The binder covers a surface of the target, a PTS EIIA type-2 domain-containing protein from Novibacillus thermophilus, where a largely hydrophobic helical face meets loops bearing aromatic and charged side chains.

Target sequence: MLEDVLAPELIKLDVEVENWQEAVRQAGQLLIDHNHVEPRYVDAMVRMVEENGPYIVIDQGVAMPHARPEDGVKSLGLSLLRLSNPVNFGHDKNDPVKLVICLSSVDAEMHLNALRQLASILSDNENKQILLTGGKEAILEKVQEVSQI

Starting binder, a 92-residue minibinder: MKELLKKIEDKFFKTKEEDIEELVKSIVKELREEYSDEEIIDIIEEAFWNIFDKILKEGSYDFDTFKDEFEYYADLAEKVFKIAKIVLKENQ

Predicted structure:
Amino acid sequence: MLEDVLAPELIKLDVEVENWQEAVRQAGQLLIDHNHVEPRYVDAMVRMVEENGPYIVIDQGVAMPHARPEDGVKSLGLSLLRLSNPVNFGHDKNDPVKLVICLSSVDAEMHLNALRQLASILSDNENKQILLTGGKEAILEKVQEVSQI
Amino acid sequence: MKELLKKIEDKFFKTKEEDIEELVKSIVKELREEYSDEEIIDIIEEAFWNIFDKILKEGSYDFDTFKDEFEYYADLAEKVFKIAKIVLKENQ
């Protein structure tokens, strides 16, 4: 599943941002540019954090912004933004964030399956370090490897 | 509607895997008295989104803990939607 949606143009590494809103908007812009979401989806992702708190910071240093299908999802999409200087989303335990992984899902089943695969990758410290420090080719290879088996 | 949705959410959130087909048939039978096939799928869809949000908001703050929850509910959703679509087709 994830191996089919992650492409080099959906990965942006060592990006400098001033705050978490800019990080979410840049990660979301990759989804807009690849035609996975309408621009209002990115606005919805920011609003979800502002209204509900930083619940989408789901592991130390990792945020996974998302919104609902009706907020402008066109297709399943995944973008990966790695920050050169981590930013705070306001999470009590998992800040600061270095990885911002945006997800657009057309339905709940697809969403939960994407989360299953991401959790499989990020729960392994060796794989997490590849995402935190590796190049695009290493990241793509790891995602393809885990998604197959 | 909100009370119905929460009732359905609670059935899926606390269910054991052993009676999923019977559970889905019961839900579809109940909802069919007031809702169309498309509306029934939408209601079940919303229930799973609400379950997912609850897991993130109430769960532990690491992927090791979330992994088991995501795996369980991804498998459950796949089974539930597959069964629901079959049940709705058989009674058209």

The binder meets this surface with its third and fourth helices and the loop between them. All structures and outcomes here are computed predictions, not measurements. Each candidate is built on, and compared with, the best design so far, called the baseline. Residues belong to the binder unless marked as the target's.

## Candidate 1: A77→S

A77, in helix 4, grazes target E109 and L112. The serine variant is predicted to bind more weakly than the baseline. S77 only brushes target L112, and Y73 loses that leucine. A hydroxyl probably suits this greasy spot less well than a methyl.

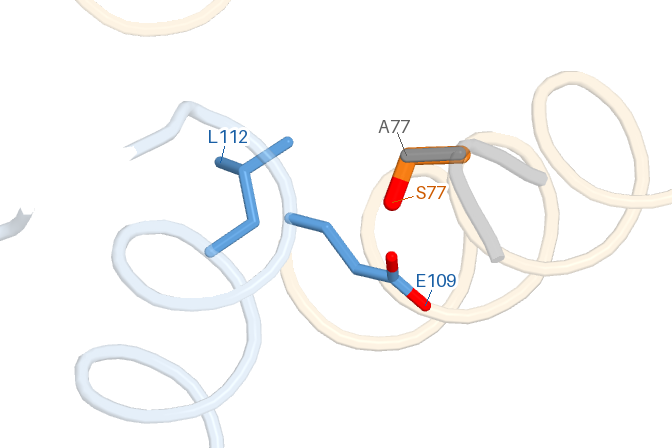
A77→S beside target E109 and L112, with the old side chain gray, the new one orange and the target's residues blue. The close-ups each come from a single predicted structure, whose polar contacts are dashed; some don't hold up in repeat predictions, and the text doesn't count them.

## Candidate 2: E45→N and A77→N

E45, in helix 3, lies against target D107 despite their like charges and hydrogen-bonds to the backbone of target A108; A77 is at the interface's edge. Together the changes seem to hurt predicted binding. N45 keeps the hydrogen bond, and N77 meets target L112 while Y73 loses it. Polarity at 77 may again be the cost, though either change could be responsible.

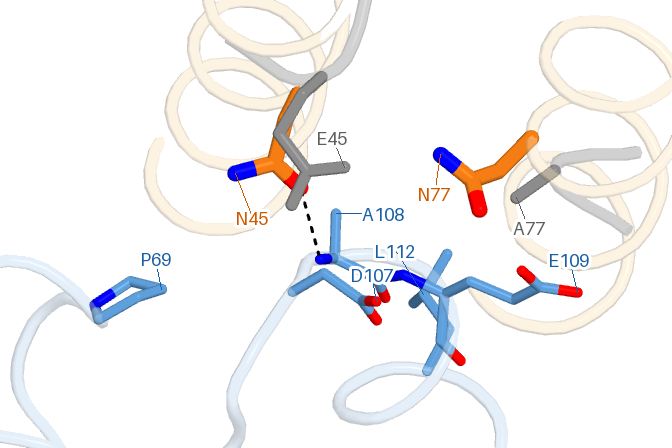
E45→N and A77→N with target P69, D107, A108, E109 and L112.

## Candidate 3: W49→D and Y61→H

W49, in helix 3, spreads across target R68, P69, D107, A108 and H111. The loop residue Y61 touches target H91 and makes a backbone hydrogen bond to target N94. The pair renders the binder less potent in the prediction. D49 reaches only target R68, and H61 shifts to target K93. Losing the broad indole is the likeliest cause.

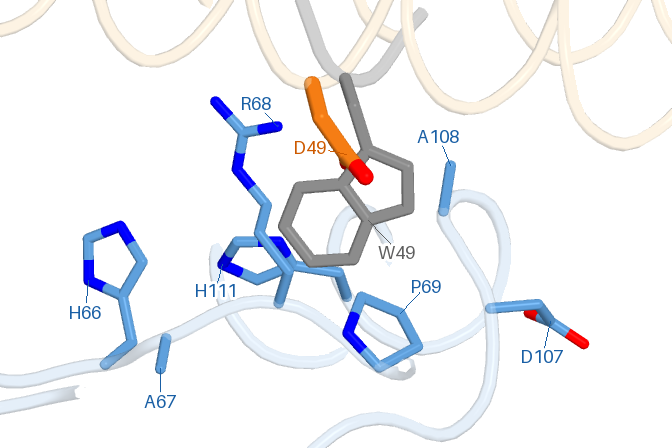
W49→D with target H66, A67, R68, P69, D107, A108 and H111.

## Candidate 4: Y61→F and E78→Y

Y61 contacts target H91 and N94, while E78, in helix 4, sits near the like charge of target E109. Against the baseline, expected binding is weaker. F61 moves to target K93, and Y78 lies across target E109, L112 and N113. K57, F66 and Y73 lose contacts, perhaps offsetting the added surface.

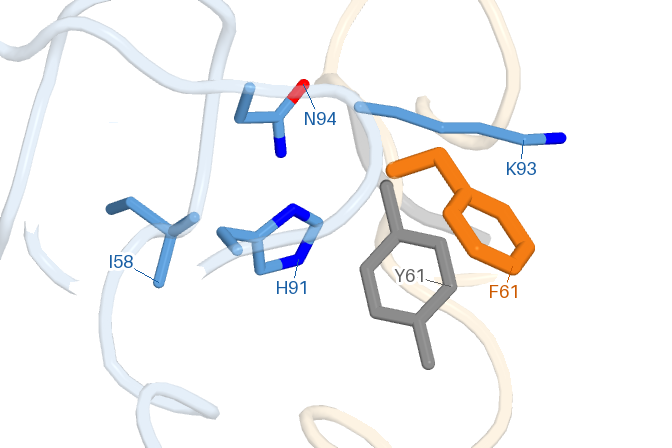
Y61→F with target I58, H91, K93 and N94.

## Candidate 5: D75→S

D75, in helix 4, forms a salt bridge with target R116. Serine appears to harm modelled binding. S75 scarcely reaches the arginine, and K57, F66 and Y73 lose contacts. Serine's poor helix-forming tendency may matter, so the missing bridge need not be the cause.

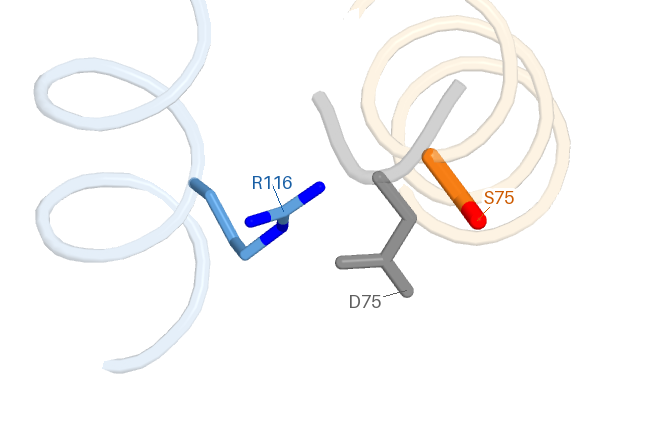
D75→S beside target R116.

## Candidate 6: Y61→H and F63→L

Y61 rests against target H91. F63, early in helix 4, nestles among target I58, D59, V62, A119, L122 and S123. These changes leave predicted potency about the same. H61 hydrogen-bonds to target H91, and L63 retains target D59, A119, L122 and S123. A smaller hydrophobe apparently serves here, at least alongside H61.

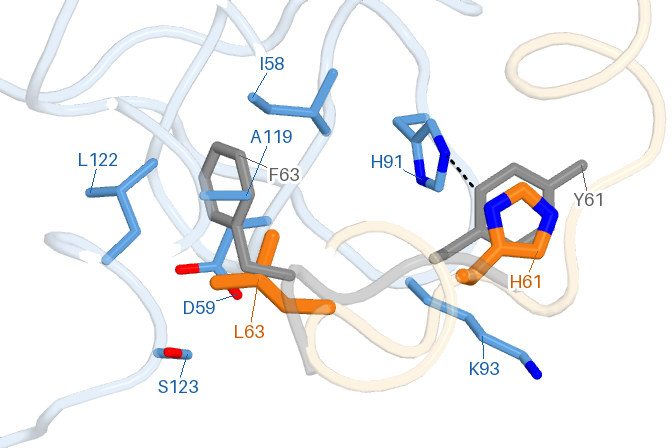
F63→L and Y61→H with target I58, D59, H91, K93, A119, L122 and S123.

## Candidate 7: E71→N and D75→L

Both helix 4 acids face target R116, E71 resting against it and D75 forming the salt bridge. Variant and baseline are predicted to bind about equally. N71 still touches the arginine, while L75 has no lasting contact. The bridge therefore looks dispensable; leucine may support the helix better than serine does.

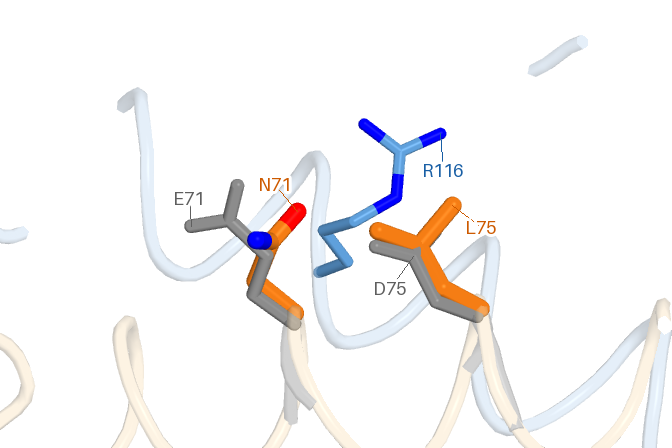
E71→N and D75→L beside target R116.

## Candidate 8: E45→D and F48→N

E45 contacts target D107 and A108, and F48, also in helix 3, skims target A108 and L112. The combination seems to hurt computed binding. D45 keeps the backbone hydrogen bond and N48 just reaches target A108, but F52, F66 and Y73 lose contacts. F48 may brace the binder's own helices, though its effect is not isolated.

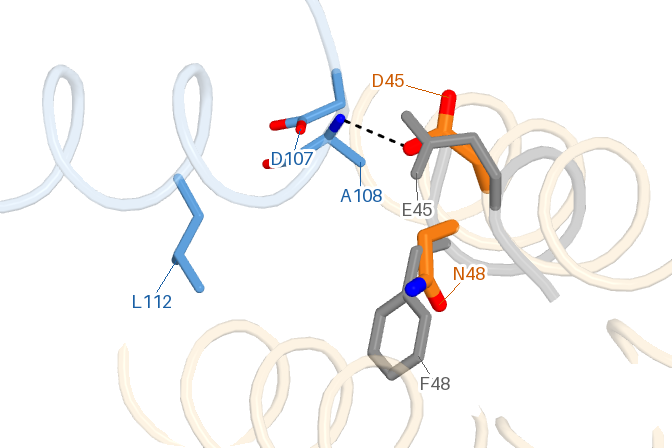
E45→D and F48→N with target D107, A108 and L112.

## Candidate 9: D62→G

In the loop, D62 makes a backbone-to-backbone hydrogen bond with target I58. Glycine makes the binder less potent, by prediction. G62 holds no stable contact, and its neighbours let go of target I58, D59 and N94. Glycine could form the same bond, so its flexibility probably unsettles the loop.

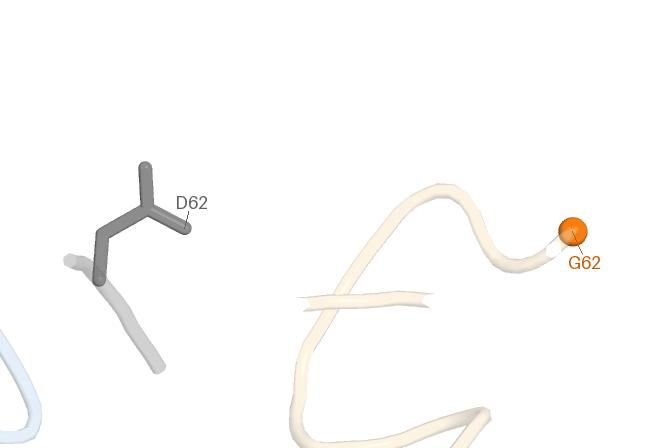
D62→G, with the old binder overlaid on the new pose and no target residue near enough to draw.

## Candidate 10: D53→H and K67→E

D53, in helix 3, forms a salt bridge with target R68; K67, in helix 4, leans on target A119. This variant is expected to bind more weakly than the baseline. H53 turns to target N52 and Y55, and N50 also loses target R68. E67 hydrogen-bonds to target S120 and S123, which may not repay the disruption around the arginine.

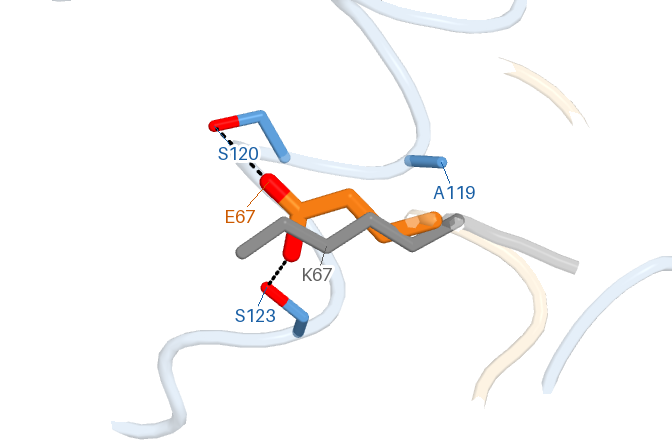
K67→E with target A119, S120 and S123.

## Candidate 11: K57→F and F63→Y

K57, in helix 3, hydrogen-bonds to target N52 and touches target Y55; F63 occupies the pocket by target L122. The pair appears to damage predicted binding severely. F57 keeps only target Y55. Y63 bonds to the backbone of target A119 but leaves target I58, V62 and L122, and the loop's contacts rearrange. The hydroxyl may fit this pocket poorly, although F57 could share the blame.

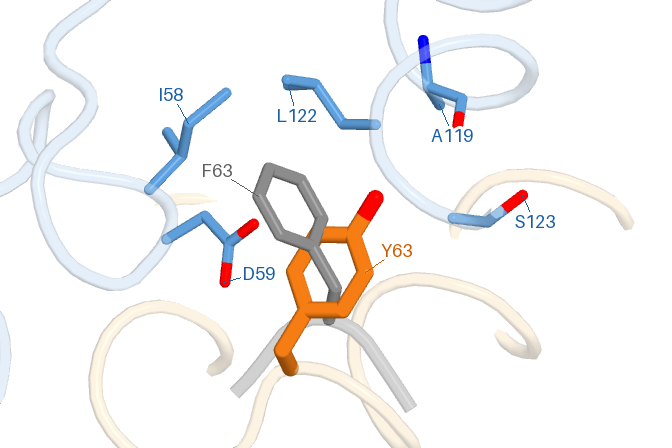
F63→Y with target I58, D59, A119, L122 and S123, the old binder overlaid on the new pose.

## Candidate 12: E45→D and E71→D

E45 sits by target D107 and A108, and E71 against target R116. Shortening both acids renders the binder more potent in the model, and this becomes the baseline. D45 keeps its backbone hydrogen bond, while D71 gains a salt bridge to target R116. That bridge may help, though neither change is tested alone. The result also points to F48→N as the likelier problem in candidate 8.

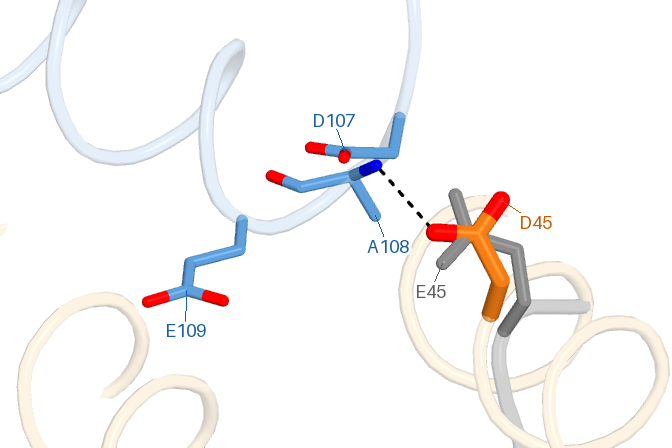
E45→D with target D107, A108 and E109.

## Candidate 13: F52→I

F52, in helix 3, presses against target H66, H111, L112 and L115. The isoleucine variant is predicted to bind more tightly than the baseline and replaces it. I52 contacts target A108, H111 and L112, while helix 4 gains contacts with target R116 and S123. The smaller hydrophobe may let the helices settle better, even as L56 and K57 lose contacts.

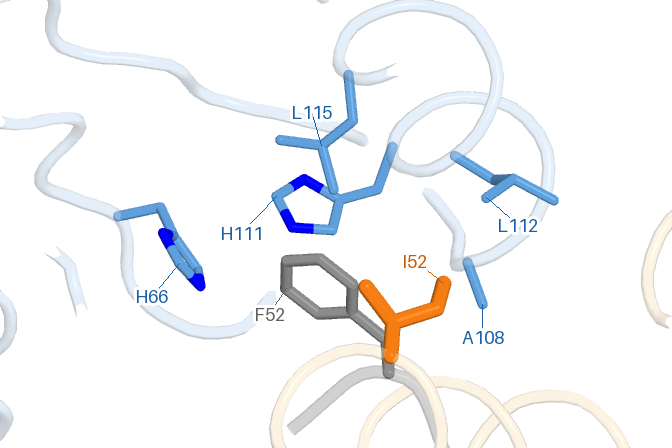
F52→I with target H66, A108, H111, L112 and L115.

## Candidate 14: S60→N and Y61→K

In the loop, S60 has no consistent target contact, while Y61 now meets target H91, K93 and N94. The changes seem to help predicted binding, and both carry forward. N60 grazes target K93 and K61 makes no lasting contact, but L56 and K57 regain target Y55 and N52, respectively. Releasing the loop may let helix 3 seat better.

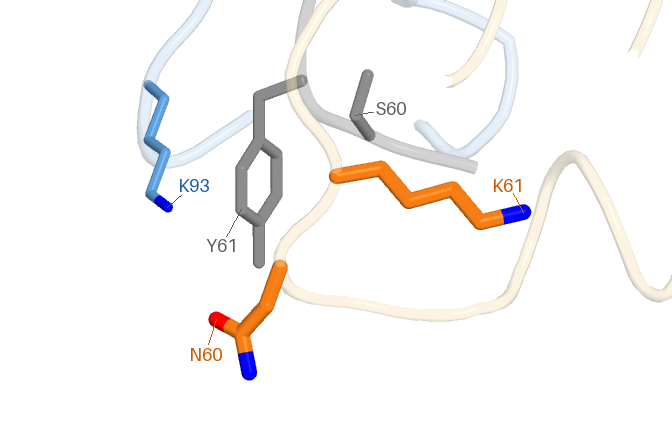
Y61→K and S60→N near target K93, with the old binder overlaid on the new pose.

## Candidate 15: W49→L and L56→I

W49 covers its broad patch, now including target S105, and L56, in helix 3, touches target Y55. The changes lower the binder's expected potency. I56 keeps its partner, but L49 loses target S105, D107 and H111. Leucine, though hydrophobic, is probably too small to replace the indole.

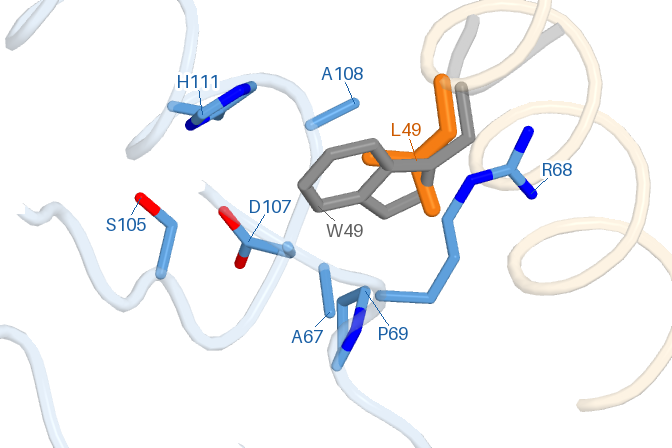
W49→L with target A67, R68, P69, S105, D107, A108 and H111.

## Candidate 16: L56→I and Y73→W

L56 touches target Y55, and Y73, in helix 4, touches target L112. Modelled binding is about the same as the baseline's. Both replacements keep those partners, so the larger ring finds nothing new. With I56 apparently tolerated, W49→L looks the likelier cause of the previous loss.

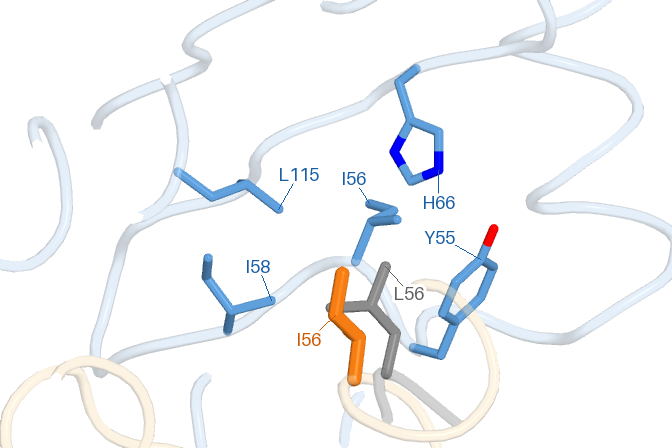
L56→I with target Y55, I56, I58, H66 and L115.

## Candidate 17: T15→V and L56→F

T15 sits in a loop with no stable target contact, and L56 reaches only target Y55. The pair appears to improve predicted binding and becomes the baseline. V15 stays off the interface, while F56 spans target Y55, I56, I58, H66 and L115. The ring probably fills space that leucine and isoleucine leave open, though V15 could contribute indirectly.

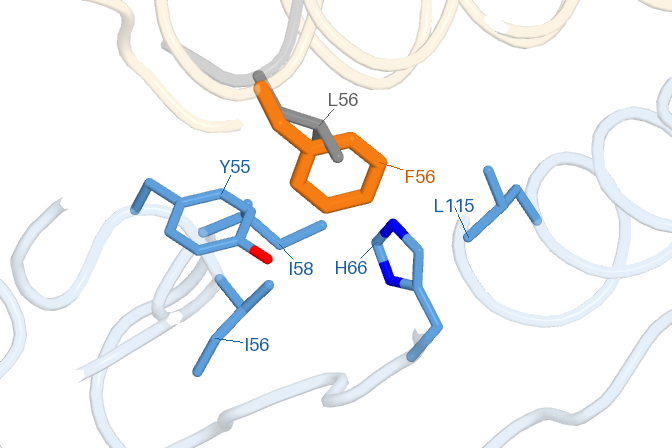
L56→F with target Y55, I56, I58, H66 and L115.

## Candidate 18: A74→L

A74, in helix 4, lies against target L112 and R116. Leucine makes the binder less potent in the prediction. L74 adds target E109 and N113, but K67 loses target A119 and S123, and F70 loses target I58. The extra bulk probably nudges the helix out of place.

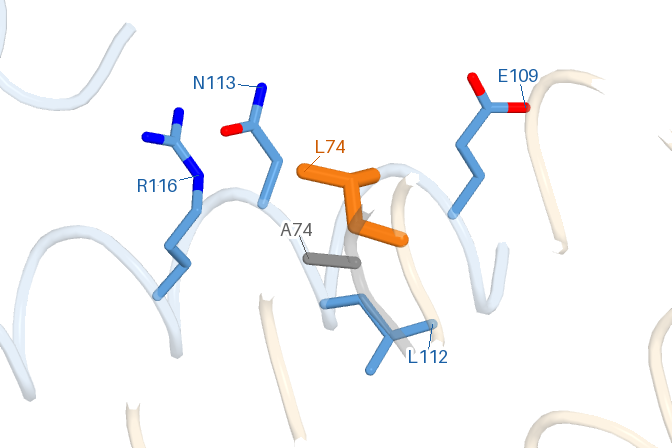
A74→L with target E109, L112, N113 and R116.

## What this target wants

The best design is candidate 17, carrying T15→V, E45→D, F52→I, L56→F, S60→N, Y61→K and E71→D. It is predicted to bind far better than the start, with a confidently modelled interface.

Final sequence: MKELLKKIEDKFFKVKEEDIEELVKSIVKELREEYSDEEIIDIIDEAFWNIIDKIFKEGNKDFDTFKDEFDYYADLAEKVFKIAKIVLKENQ

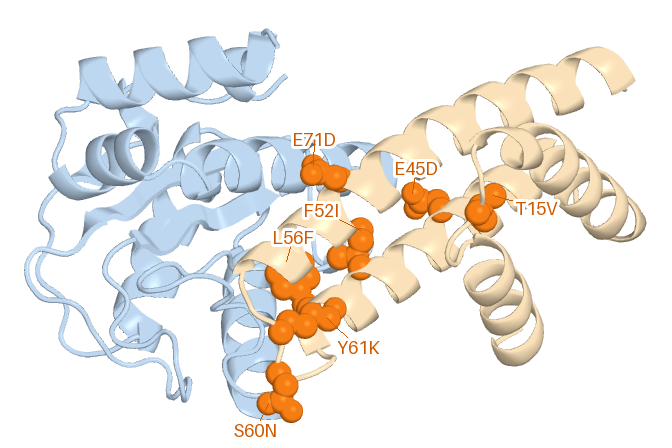
The final complex, with the target pale blue, the binder pale orange and side chains that differ from the start as orange spheres.

The predictions favor hydrophobic side chains sized to their sites: tryptophan at 49 over target P69 and H111, isoleucine at 52 by target L112, and phenylalanine at 56 between target Y55 and L115. In helix 4, they favor phenylalanine, or possibly leucine, at 63 near target L122, and alanine at 74 and 77. F66, F70 and Y73 complete the cover over target I58, L115 and L112.

Around this core, the favored design places E46, N50 and D53 at target R68, D45 at the backbone of target A108, and D71 beside target R116. It needs neither an aromatic at 61 nor a salt bridge from 75.

The predictions disfavor glycine at 62, serine at 75 or 77, and leucine at 74. On evidence from paired changes, they also argue against shrinking W49, making 48 polar, and the combinations H53 with E67 and F57 with Y63. Added contacts are a poor guide when they come at the expense of the surrounding fit.